# Mutations in an antibody Fv directed at a Lactobacillus rhodanese domain

The target was a rhodanese domain-containing protein from Lactobacillus.

Target sequence: MHKISTKTLKKILLDNPNIHLIDVRTPIEFAFGHVPESINFPVEEINQFNFPKDDKYYFICHAGSRAKHACNQLQKRGYTNITHVTDGFSSWNGEVESGF

Starting Fv, numbered sequentially along each chain: VH: DVQLQESGPSLVKPSQTLSLTCSVTGDSITSDLWSWIRKFPGNRLEYMGYVYYTGKIYYNPSLKSRISITRDTSKNQYYLDLNSVTTEDTATYYCANYSGEYWGQGTLVTVSA VL: DIVLTQSPATLSVTPGNSVSLSCRASQSVGLMMHWYQQKSHESPRLLIKYVDKLESGIPSRFRGRGRGTRFRLSINSVETEDFGMYFCQQDRTIPATFGGGTKLEIK

Folding the sequences together gives this model.
């Protein structure tokens, strides 16, 4: 499991906006603001995550703990290219998109 | 130990503004998502709006331009203003955190001439 | 808005018997369903988050199940302290919404 900060994530998104960024916060938290192009997949539903195992995924939550849990669960299921965004959306200072 | 307390008038006349304060202790209002909820006679519960830790606010469309939610982070308080009230706004008003672990006691506000 | 329909509106039970309360959503909420208890003159009390996760201090006689659009709250061997109102609440979409409630009363 790889680890990066939101500062590094911002640089990565500037270079490649098409990465698979998974936001494991609740739908309401996500609606209030999220990193543009991110996909909401609440950690409570992580057992239903069935995206291709060979792809690269980045996981973000509010402050890091939910994303760490999601990453650990998916590694046990054979996902090998997983990056944990350790400081979470609370530290994000880039563009923000909202769902209302 | 997080505690919430609603304060404000218990009686408001029609067409006036209903104004309430939620005082939060034991946690910063910048660390959670906070809400106003009301319970009508007949047990219907309604979320009125939410204030996010960034200061961004969601208003229930059912209340549209009548509602205003604000906060004062230095006092660790957030506020509800509901304009142009009618008797249909008579309810018990609660403040709570979004996830529902902490609720104030509730305050009954009666709108009557 | 997602409409939550609770049934029955009132449920009368003799202490010691078991009950089951229903909550149906107008569209899927996945696992974003929660249950509250409210007794007279009290604030709502969170019982269960995310369908089946009991909150700290909630007796194990309370159990939740369901997914998607259909959910149930069960109380095994109802005690006298359990009488009151029960609400389901979803937060899949904003605004979050509550069901109309089920009143649990002594038979």
């Amino acid at each position: 499991m790889h680890k990066i900060s939101t500062k590094t994530l911002k640089k990565i998104l500037l270079d490649n906006p098409n990465i698979h960024l998974i936001d494991v916060r609740t739908p309401i938290e996500f609606a209030f603001g999220h990193v543009p192009e991110s996909i909401n997949f609440p950690v409570e539903e992580i057992n239903q995550f069935n995206f291709p195992k060979d792809d690269k995924y980045y996981f973000i939550c509010h402050a890091g703990s939910r994303a760490k849990h999601a990453c650990n669960q998916l590694q046990k299921r054979g996902y090998t290219n997983i990056t944990h965004v350790t400081d979470g959306f609370s530290s994000w200072n880039g563009e923000v998109e909202s769902g209302f | 130990d997080v505690q919430l307390q609603e304060s404000g008038p218990s009686l408001v006349k029609p067409s006036q503004t209903l104004s309430l304060t939620c005082s939060v202790t034991g946690d910063s209002i910048t660390s959670d998502l906070w809400s106003w909820i009301r319970k009508f006679p007949g047990n219907r519960l309604e979320y009125m709006g939410y204030v996010y830790y960034t200061g961004k606010i969601y208003y229930n469309p059912s209340l549209k331009s009548r509602i205003s939610i604000t906060r004062d982070t230095s006092k660790n308080q957030y506020y509800l203003d509901l304009n142009s009230v009618t008797t249909e706004d008579t309810a018990t008003y609660y403040c709570a955190n979004y996830s529902g672990e902490y609720w104030g006691q509730g305050t009954l506000v009666t709108v009557s001439a | 808005d997602i409409v939550l329909t609770q049934s029955p509106a009132t449920l009368s039970v003799t202490p010691g018997n078991s009950v089951s309360l229903s909550c149906r959503a107008s569209q899927s909420v996945g696992l974003m369903m929660h249950w509250y208890q409210q007794k007279s003159h009290e604030s709502p009390r969170l019982l269960i988050k995310y369908v089946d996760k009991l909150e700290s201090g909630i007796p194990s006689r309370f159990r939740g199940r369901g997914r998607g659009t259909r959910f149930r709250l069960s109380i095994n061997s109802v005690e006298t302290e359990d009488f009151g109102m029960y609400f389901c609440q979803q937060d899949r979409t904003i605004p979050a919404t509550f069901g109309g409630g089920t009143k649990l009363e002594i038979k």

All structures and changes in binding came from computation, not from measurement.

## VL loops near target Glu45

The first mutant was VL p.Leu31His + VL p.Ile94Pro. VL Leu31, in CDR-L1, had lain against target Glu45 and formed a backbone hydrogen bond with it, while VL Ile94, in CDR-L3, had touched target Ile28, Phe32 and Phe100. Predicted binding was much weaker, and the parent sequence was kept. The complex could not be modelled reliably, so the loss could not be traced to either mutation.

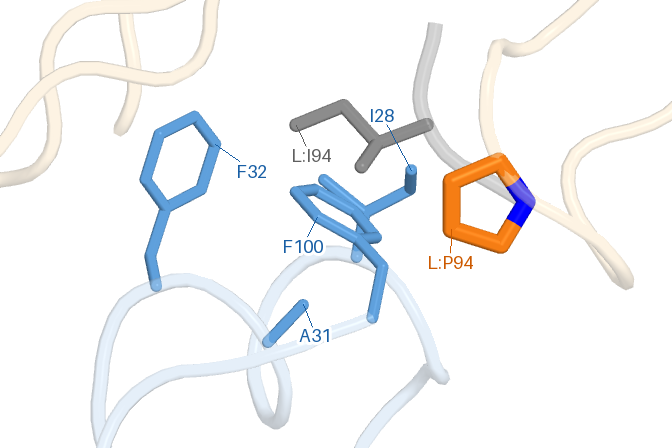
VL p.Ile94Pro beside target Ile28, Phe32 and Phe100, with the old side chain in gray, the new one in orange and target residues in blue. Each close-up shows one of several predicted models, with close polar atoms joined by dashes; a bond that most other predictions lack is treated as absent in the text.

VL p.Leu31Phe + VL p.Arg92Leu replaced the same leucine and a CDR-L3 arginine that had rested on target Pro27 and formed a salt bridge with Glu45. Computed binding went down sharply, and both mutations were dropped. No dependable binding mode emerged. Leucine cannot form a salt bridge, which may have contributed, but the phenylalanine could also have been responsible.

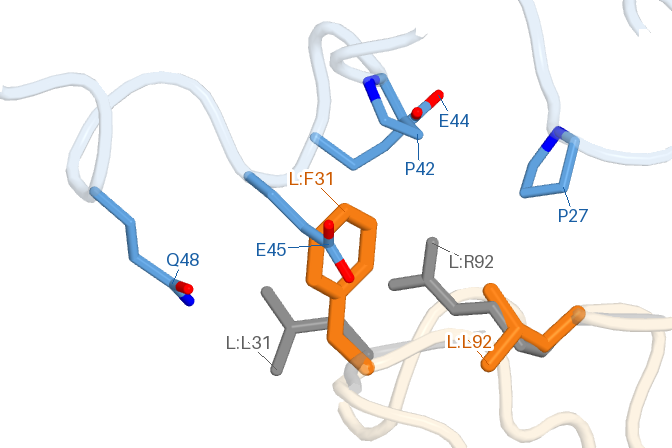
VL p.Leu31Phe + VL p.Arg92Leu, overlaid on the parent complex near target Pro27, Glu44 and Glu45.

## CDR-H2 and its neighbours around target Phe32

The next mutant carried VH p.Tyr50Phe + VH p.Tyr52Asp + VL p.Leu31Ile + VL p.Asp91Asn. Both CDR-H2 tyrosines had contacted target Phe32, and VH Tyr52 had hydrogen-bonded to target Arg25. VL Leu31 had met target Glu45, while VL Asp91 had only grazed target Pro27 and Ile28. The set was predicted to be very harmful and was discarded. Its contacts were uncertain, although removing an aromatic ring at VH position 52 was one plausible cost.

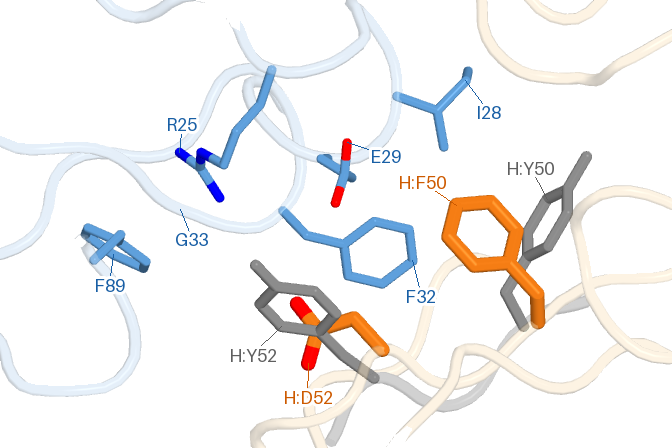
VH p.Tyr52Asp + VH p.Tyr50Phe, overlaid on the parent complex near target Arg25, Ile28 and Phe32.

VH p.Leu33Thr + VH p.Tyr50Phe + VH p.Tyr52His + VH p.Tyr53Met altered those tyrosines again, together with a CDR-H1 leucine on target Phe32 and a CDR-H2 tyrosine on target His62. Predicted binding was greatly reduced, so the parent sequence stood. VH Phe50 touched target Ile28 and Phe32, and VH His52 kept the Phe32 contact without bonding to Arg25. VH Thr33 and Met53 made no lasting contact. Thinner packing and the missing hydrogen bond probably added together.

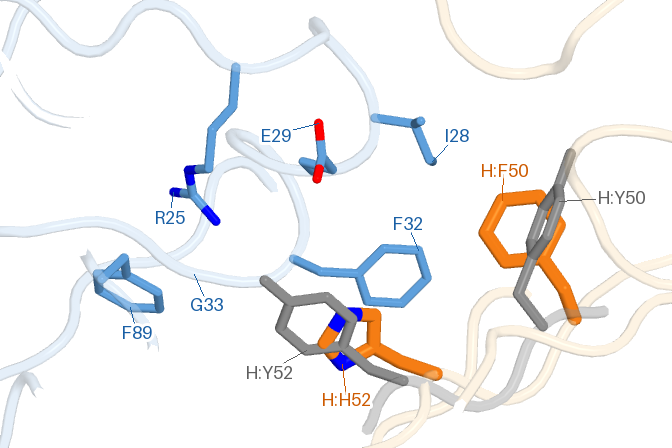
VH p.Tyr52His + VH p.Tyr50Phe with target Arg25, Ile28 and Phe32.

In VH p.Tyr52Val + VL p.Ile94Phe, the original residues had both touched target Phe32, with the tyrosine also reaching Arg25 and the isoleucine Ile28 and Phe100. Computed binding fell steeply, and neither mutation was retained. The Fv could not be placed with confidence. Valine lacks the tyrosine's ring and hydroxyl, and phenylalanine may have crowded the VL site, but these effects were not separated.

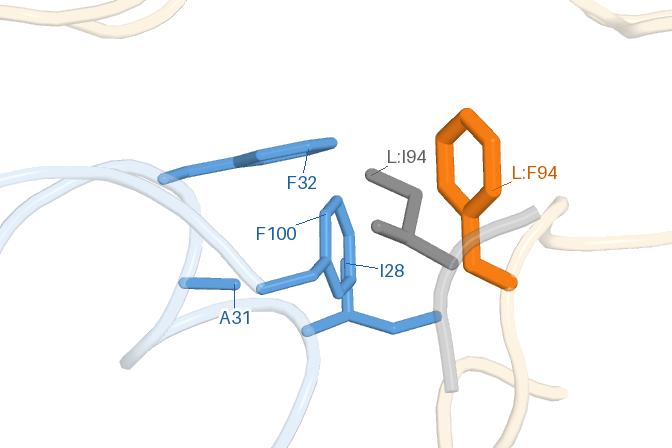
VL p.Ile94Phe with target Ile28, Ala31, Phe32 and Phe100.

VH p.Tyr53Trp + VH p.Tyr58Lys exchanged the tyrosine on target His62 and another CDR-H2 tyrosine that had lain against target Phe32 and Phe100. Predicted binding was far weaker, and the pair was set aside. The model gave no trustworthy contacts. A flexible, charged lysine was probably a poor substitute for a ring beside these phenylalanines, though the bulkier tryptophan may also have mattered.

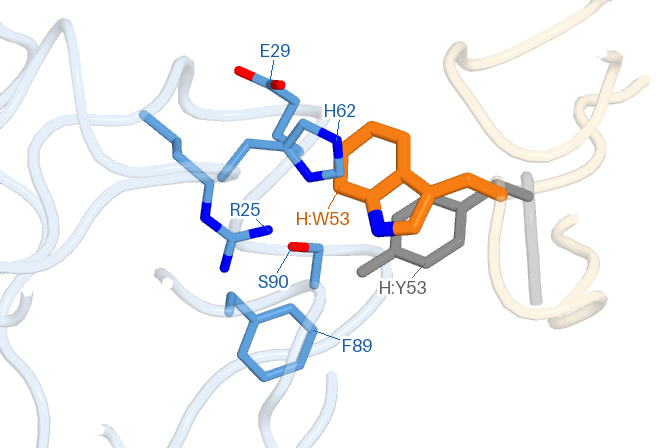
VH p.Tyr53Trp with target Arg25, Glu29 and His62.

VH p.Tyr58Arg + VH p.Tyr98Val replaced the tyrosine on target Phe32 and Phe100 and the CDR-H3 tyrosine on target Ile28. Predicted binding was essentially unchanged, and the parent sequence was kept. VH Arg58 still lay against both phenylalanines, whereas VH Val98 only brushed target Ile28. VH Leu33 moved from target Phe32 to Glu29, to which VH Tyr53 now hydrogen-bonded. These gains may have offset the lost packing.

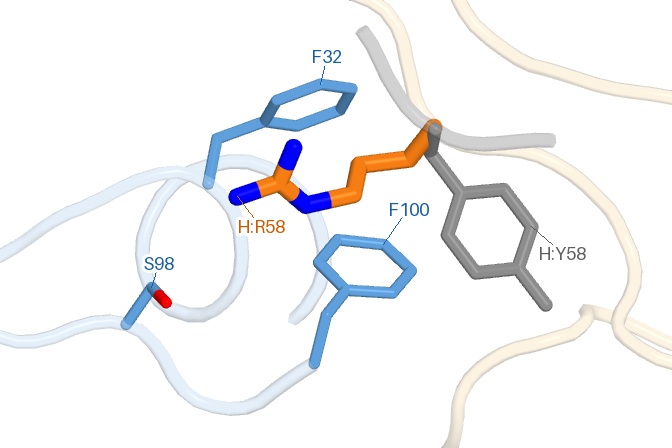
VH p.Tyr58Arg with target Phe32, Ser98 and Phe100.

The single mutation VH p.Lys56Tyr changed a CDR-H2 lysine that had also rested on target Phe32 and Phe100. It was predicted to be harmful and was not carried forward. The tyrosine touched the same residues, and VH Leu33 and Tyr50 gained contact with target Ile28. However, VL Arg92 left target Pro27 and VL Ile94 left target Phe32, suggesting that the rigid ring shifted the surrounding fit.

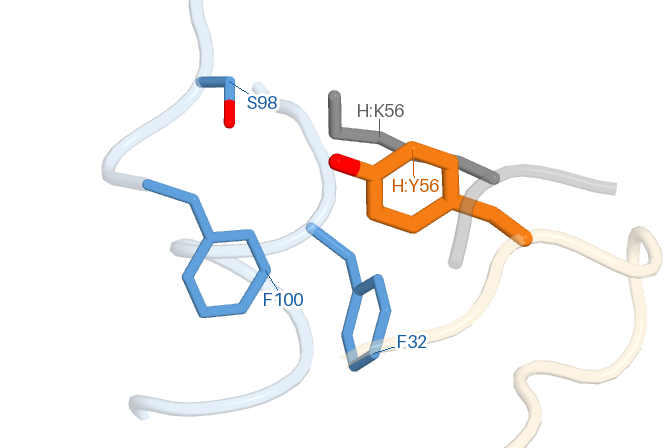
VH p.Lys56Tyr with target Phe32, Ser98 and Phe100.

## The target's acidic edge and hydrophobic patch

VL p.Leu31Phe + VL p.Tyr50Gly + VL p.Asp91Arg + VL p.Ile94Leu involved every VL CDR. VL Leu31 and Tyr50 had contacted target Glu45 and Glu44, respectively. VL Asp91 had skimmed target Pro27 and Ile28, and VL Ile94 had met target Ile28, Phe32 and Phe100. Computed binding dropped heavily, and the mutant was rejected. No reliable complex was obtained. Possible causes included the loss of the ring beside target Glu44 and the added bulk at VL positions 31 and 91.

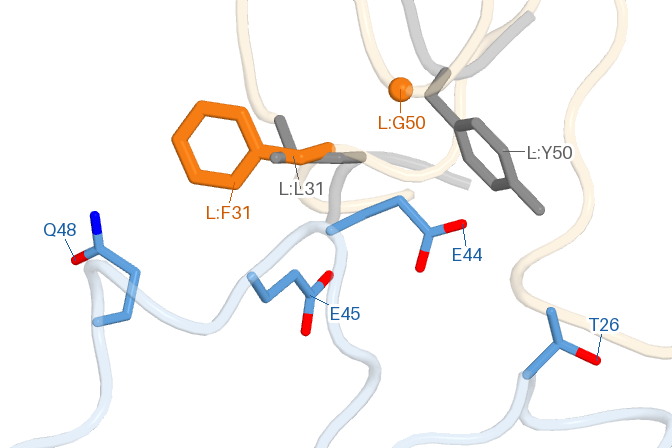
VL p.Leu31Phe + VL p.Tyr50Gly with target Glu44, Glu45 and Gln48.

VH p.Tyr58Arg then appeared alone, replacing the ring on target Phe32 and Phe100. Predicted binding was much weaker, leaving the parent sequence in place. The arginine touched target Phe32 and hydrogen-bonded to the backbone of Ala31, but neither it nor VH Lys56 packed against target Phe100. It had kept that contact when paired with VH p.Tyr98Val, so its effect seemed to depend on context, perhaps on whether it still covered Phe100.

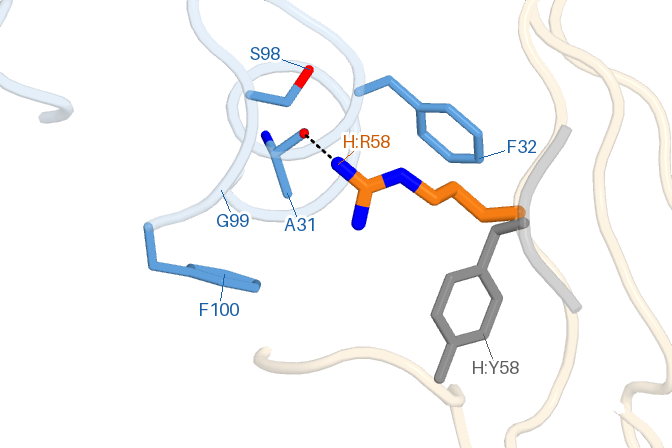
VH p.Tyr58Arg with target Ala31, Phe32 and Phe100.

VL p.Met32Val shortened a CDR-L1 side chain that had spanned target Pro27, Pro42 and Glu45. Computed binding went down, and methionine was retained. Valine reached only Glu45, and contacts shifted elsewhere: VH Tyr53 gained a hydrogen bond to target Glu29, while VH Lys56 lost target Phe100. The length of methionine was probably needed to reach the prolines.

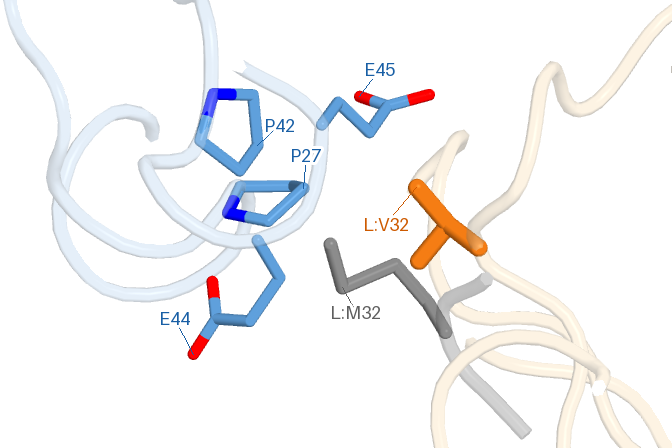
VL p.Met32Val with target Pro27, Pro42 and Glu45.

VH p.Tyr50Arg + VH p.Tyr53Asn + VH p.Tyr58Met + VL p.Tyr50Trp replaced tyrosines that had together covered target Phe32, His62, Phe100 and Glu44. The combination was predicted to be strongly harmful and was not kept. Its position on the target was unresolved. Removing several CDR-H2 rings while introducing a charge near target Phe32 was a plausible cause.

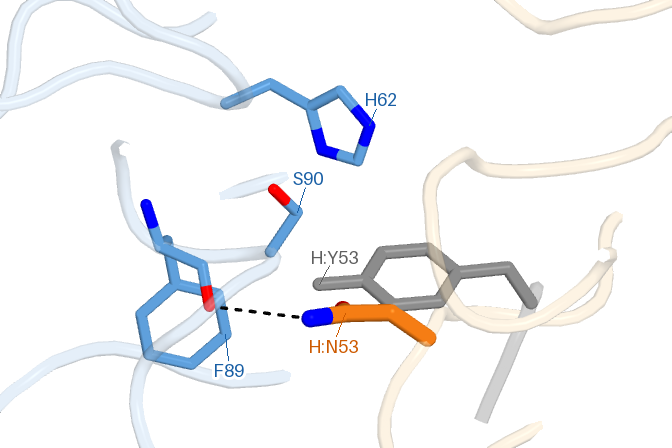
VH p.Tyr53Asn with target His62, Phe89 and Ser90.

VH p.Tyr58Trp enlarged the aromatic side chain that had lain on target Phe32 and Phe100. Predicted binding was stronger, and this mutant became the parent sequence. Tryptophan had the same partners, so the gain probably came from its broader ring covering them more fully, which would bury more nonpolar surface.

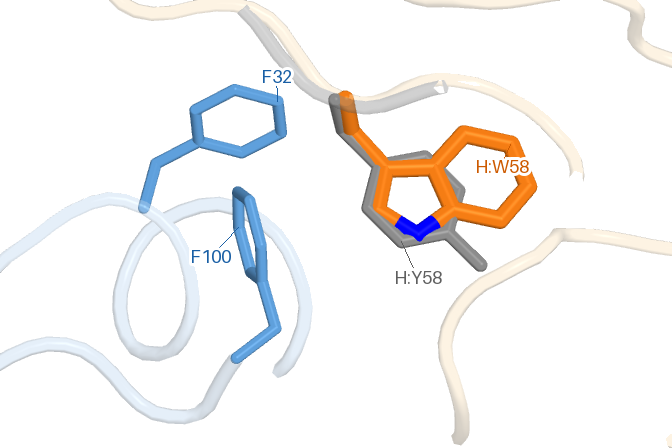
VH p.Tyr58Trp with target Phe32 and Phe100.

On that background, VH p.Tyr50Ile + VL p.Ile94Leu changed a tyrosine on target Phe32 and an isoleucine on target Ile28, Phe32 and Phe100. Computed binding went up, and both mutations joined the parent sequence. VH Ile50 still touched target Phe32, while VL Leu94 kept only Ile28 and Phe100. New hydrogen bonds linked VH Tyr53 to target Glu29 and VH Lys56 to the backbone of target Phe32, although VH Leu33 lost target Phe32 and VH Tyr98 lost contact with target Thr26. The reshaped side chains may have let CDR-H2 settle more favourably, but neither could be credited alone.

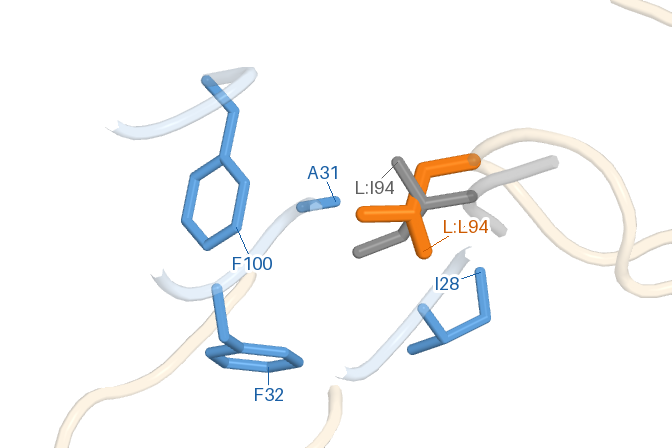
VL p.Ile94Leu with target Ile28, Phe32 and Phe100.

## Loops facing target Glu44, Glu29 and Ile28

VL p.Leu31Val trimmed the leucine that had contacted target Glu45. The mutation was predicted to be harmless but offered no clear gain, and the parent sequence stayed as it was. Valine preserved the backbone hydrogen bond and touched both target Glu44 and Glu45. The full length of leucine therefore seemed unnecessary here.

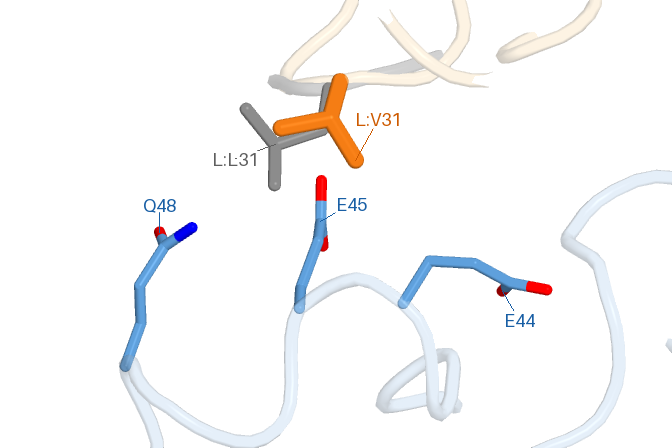
VL p.Leu31Val with target Glu44, Glu45 and Gln48.

VH p.Tyr52Trp + VH p.Tyr53Ala altered adjacent CDR-H2 residues. VH Tyr52 had hydrogen-bonded to target Arg25 and touched Glu29 and Phe32, while VH Tyr53 had hydrogen-bonded to target Glu29 and touched His62. Predicted binding was severely reduced, and both tyrosines were kept. Tryptophan maintained the packing without the bond to Arg25, alanine had no stable partner, and VH Lys56 lost its bond to the target backbone. The loss of this polar network probably accounted for much of the decline.

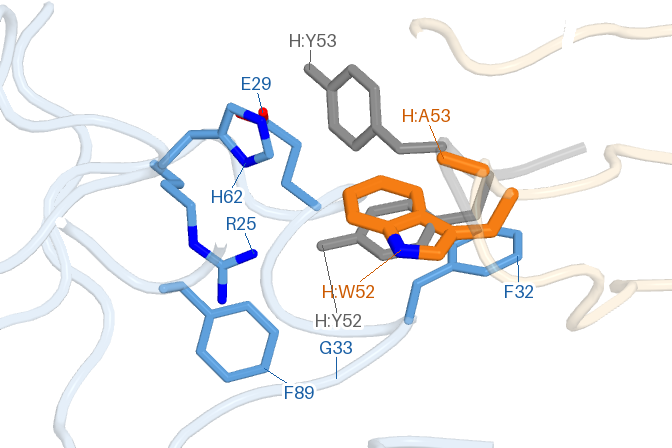
VH p.Tyr52Trp + VH p.Tyr53Ala with target Arg25, Glu29, Phe32 and His62.

In VH p.Ser31Glu + VL p.Leu31Val + VL p.Met33Phe + VL p.Ala96Pro, only the leucine had consistently touched the target, at Glu45. The others lay in CDR-H1, CDR-L1 and CDR-L3. Predicted binding was improved, and all four mutations entered the parent sequence. VL Val31 again met target Glu44 and Glu45, the other new residues made no persistent contact, and VL Asp91 no longer rested on target Ile28. The contacts did not explain the gain. Since valine alone had been neutral, an indirect effect of the other mutations on loop shape or charge was possible.

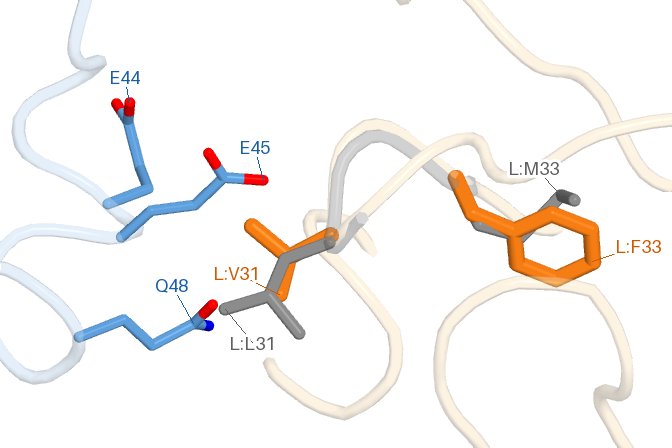
VL p.Leu31Val + VL p.Met33Phe with target Glu44, Glu45 and Gln48.

VH p.Tyr98Phe removed the hydroxyl from the CDR-H3 ring on target Ile28. Computed binding stayed about level, and the mutation was not adopted. Phenylalanine kept the Ile28 contact, although VL Met32 lost target Glu45. The hydroxyl appeared to contribute little in this background.

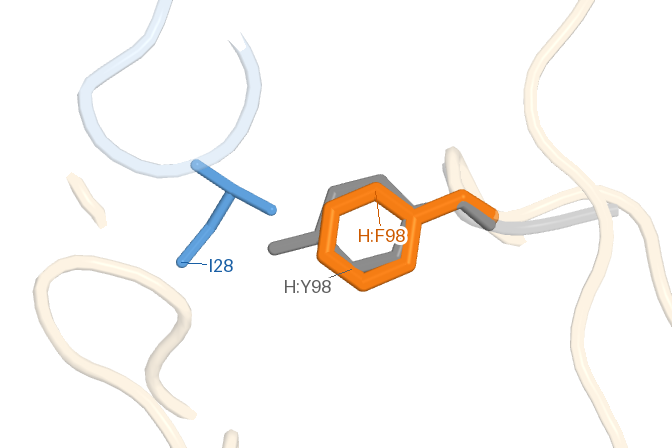
VH p.Tyr98Phe with target Ile28.

## The interface as a whole

The best design carried VH p.Ser31Glu + VH p.Tyr50Ile + VH p.Tyr58Trp + VL p.Leu31Val + VL p.Met33Phe + VL p.Ile94Leu + VL p.Ala96Pro. Its predicted binding was far stronger than that of the starting Fv, and its interface was modelled with confidence.

Final sequence: VH: DVQLQESGPSLVKPSQTLSLTCSVTGDSITEDLWSWIRKFPGNRLEYMGIVYYTGKIWYNPSLKSRISITRDTSKNQYYLDLNSVTTEDTATYYCANYSGEYWGQGTLVTVSA VL: DIVLTQSPATLSVTPGNSVSLSCRASQSVGVMFHWYQQKSHESPRLLIKYVDKLESGIPSRFRGRGRGTRFRLSINSVETEDFGMYFCQQDRTLPPTFGGGTKLEIK

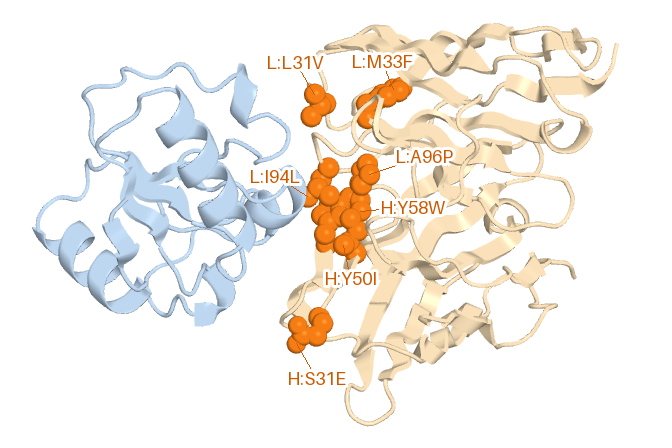
The whole final complex, with the target in pale blue, the Fv in pale orange and side chains that differ from the start as orange spheres.

The predictions favored close nonpolar cover of target Ile28, Phe32 and Phe100. The clearest preference was for tryptophan at VH position 58, the only gain isolated by a single mutation. Aliphatic side chains, VH Ile50 and VL Leu94, were favored as a pair, and either tyrosine or phenylalanine served at VH position 98. Lysine was preferred to tyrosine at VH position 56, where in the final model it lay along both target phenylalanines and hydrogen-bonded to target Ser98 and the Phe32 backbone.

Around that patch, the favored designs kept VH Tyr52 and Tyr53, which combined ring packing with hydrogen bonds to target Arg25 and Glu29. At the acidic edge, they kept VL Tyr50 on target Glu44 and the positive VL Arg92 paired with target Glu45, although these four binder residues were only ever changed alongside others. Leucine or valine suited VL position 31, and the long VL Met32 was preferred for reaching target Pro27 and Pro42.

The predictions argued against shortening VL Met32 to valine, putting tyrosine at VH position 56, introducing arginine alone at VH position 58, and combining mutations that strip CDR-H2 of its hydrogen bonds to the target.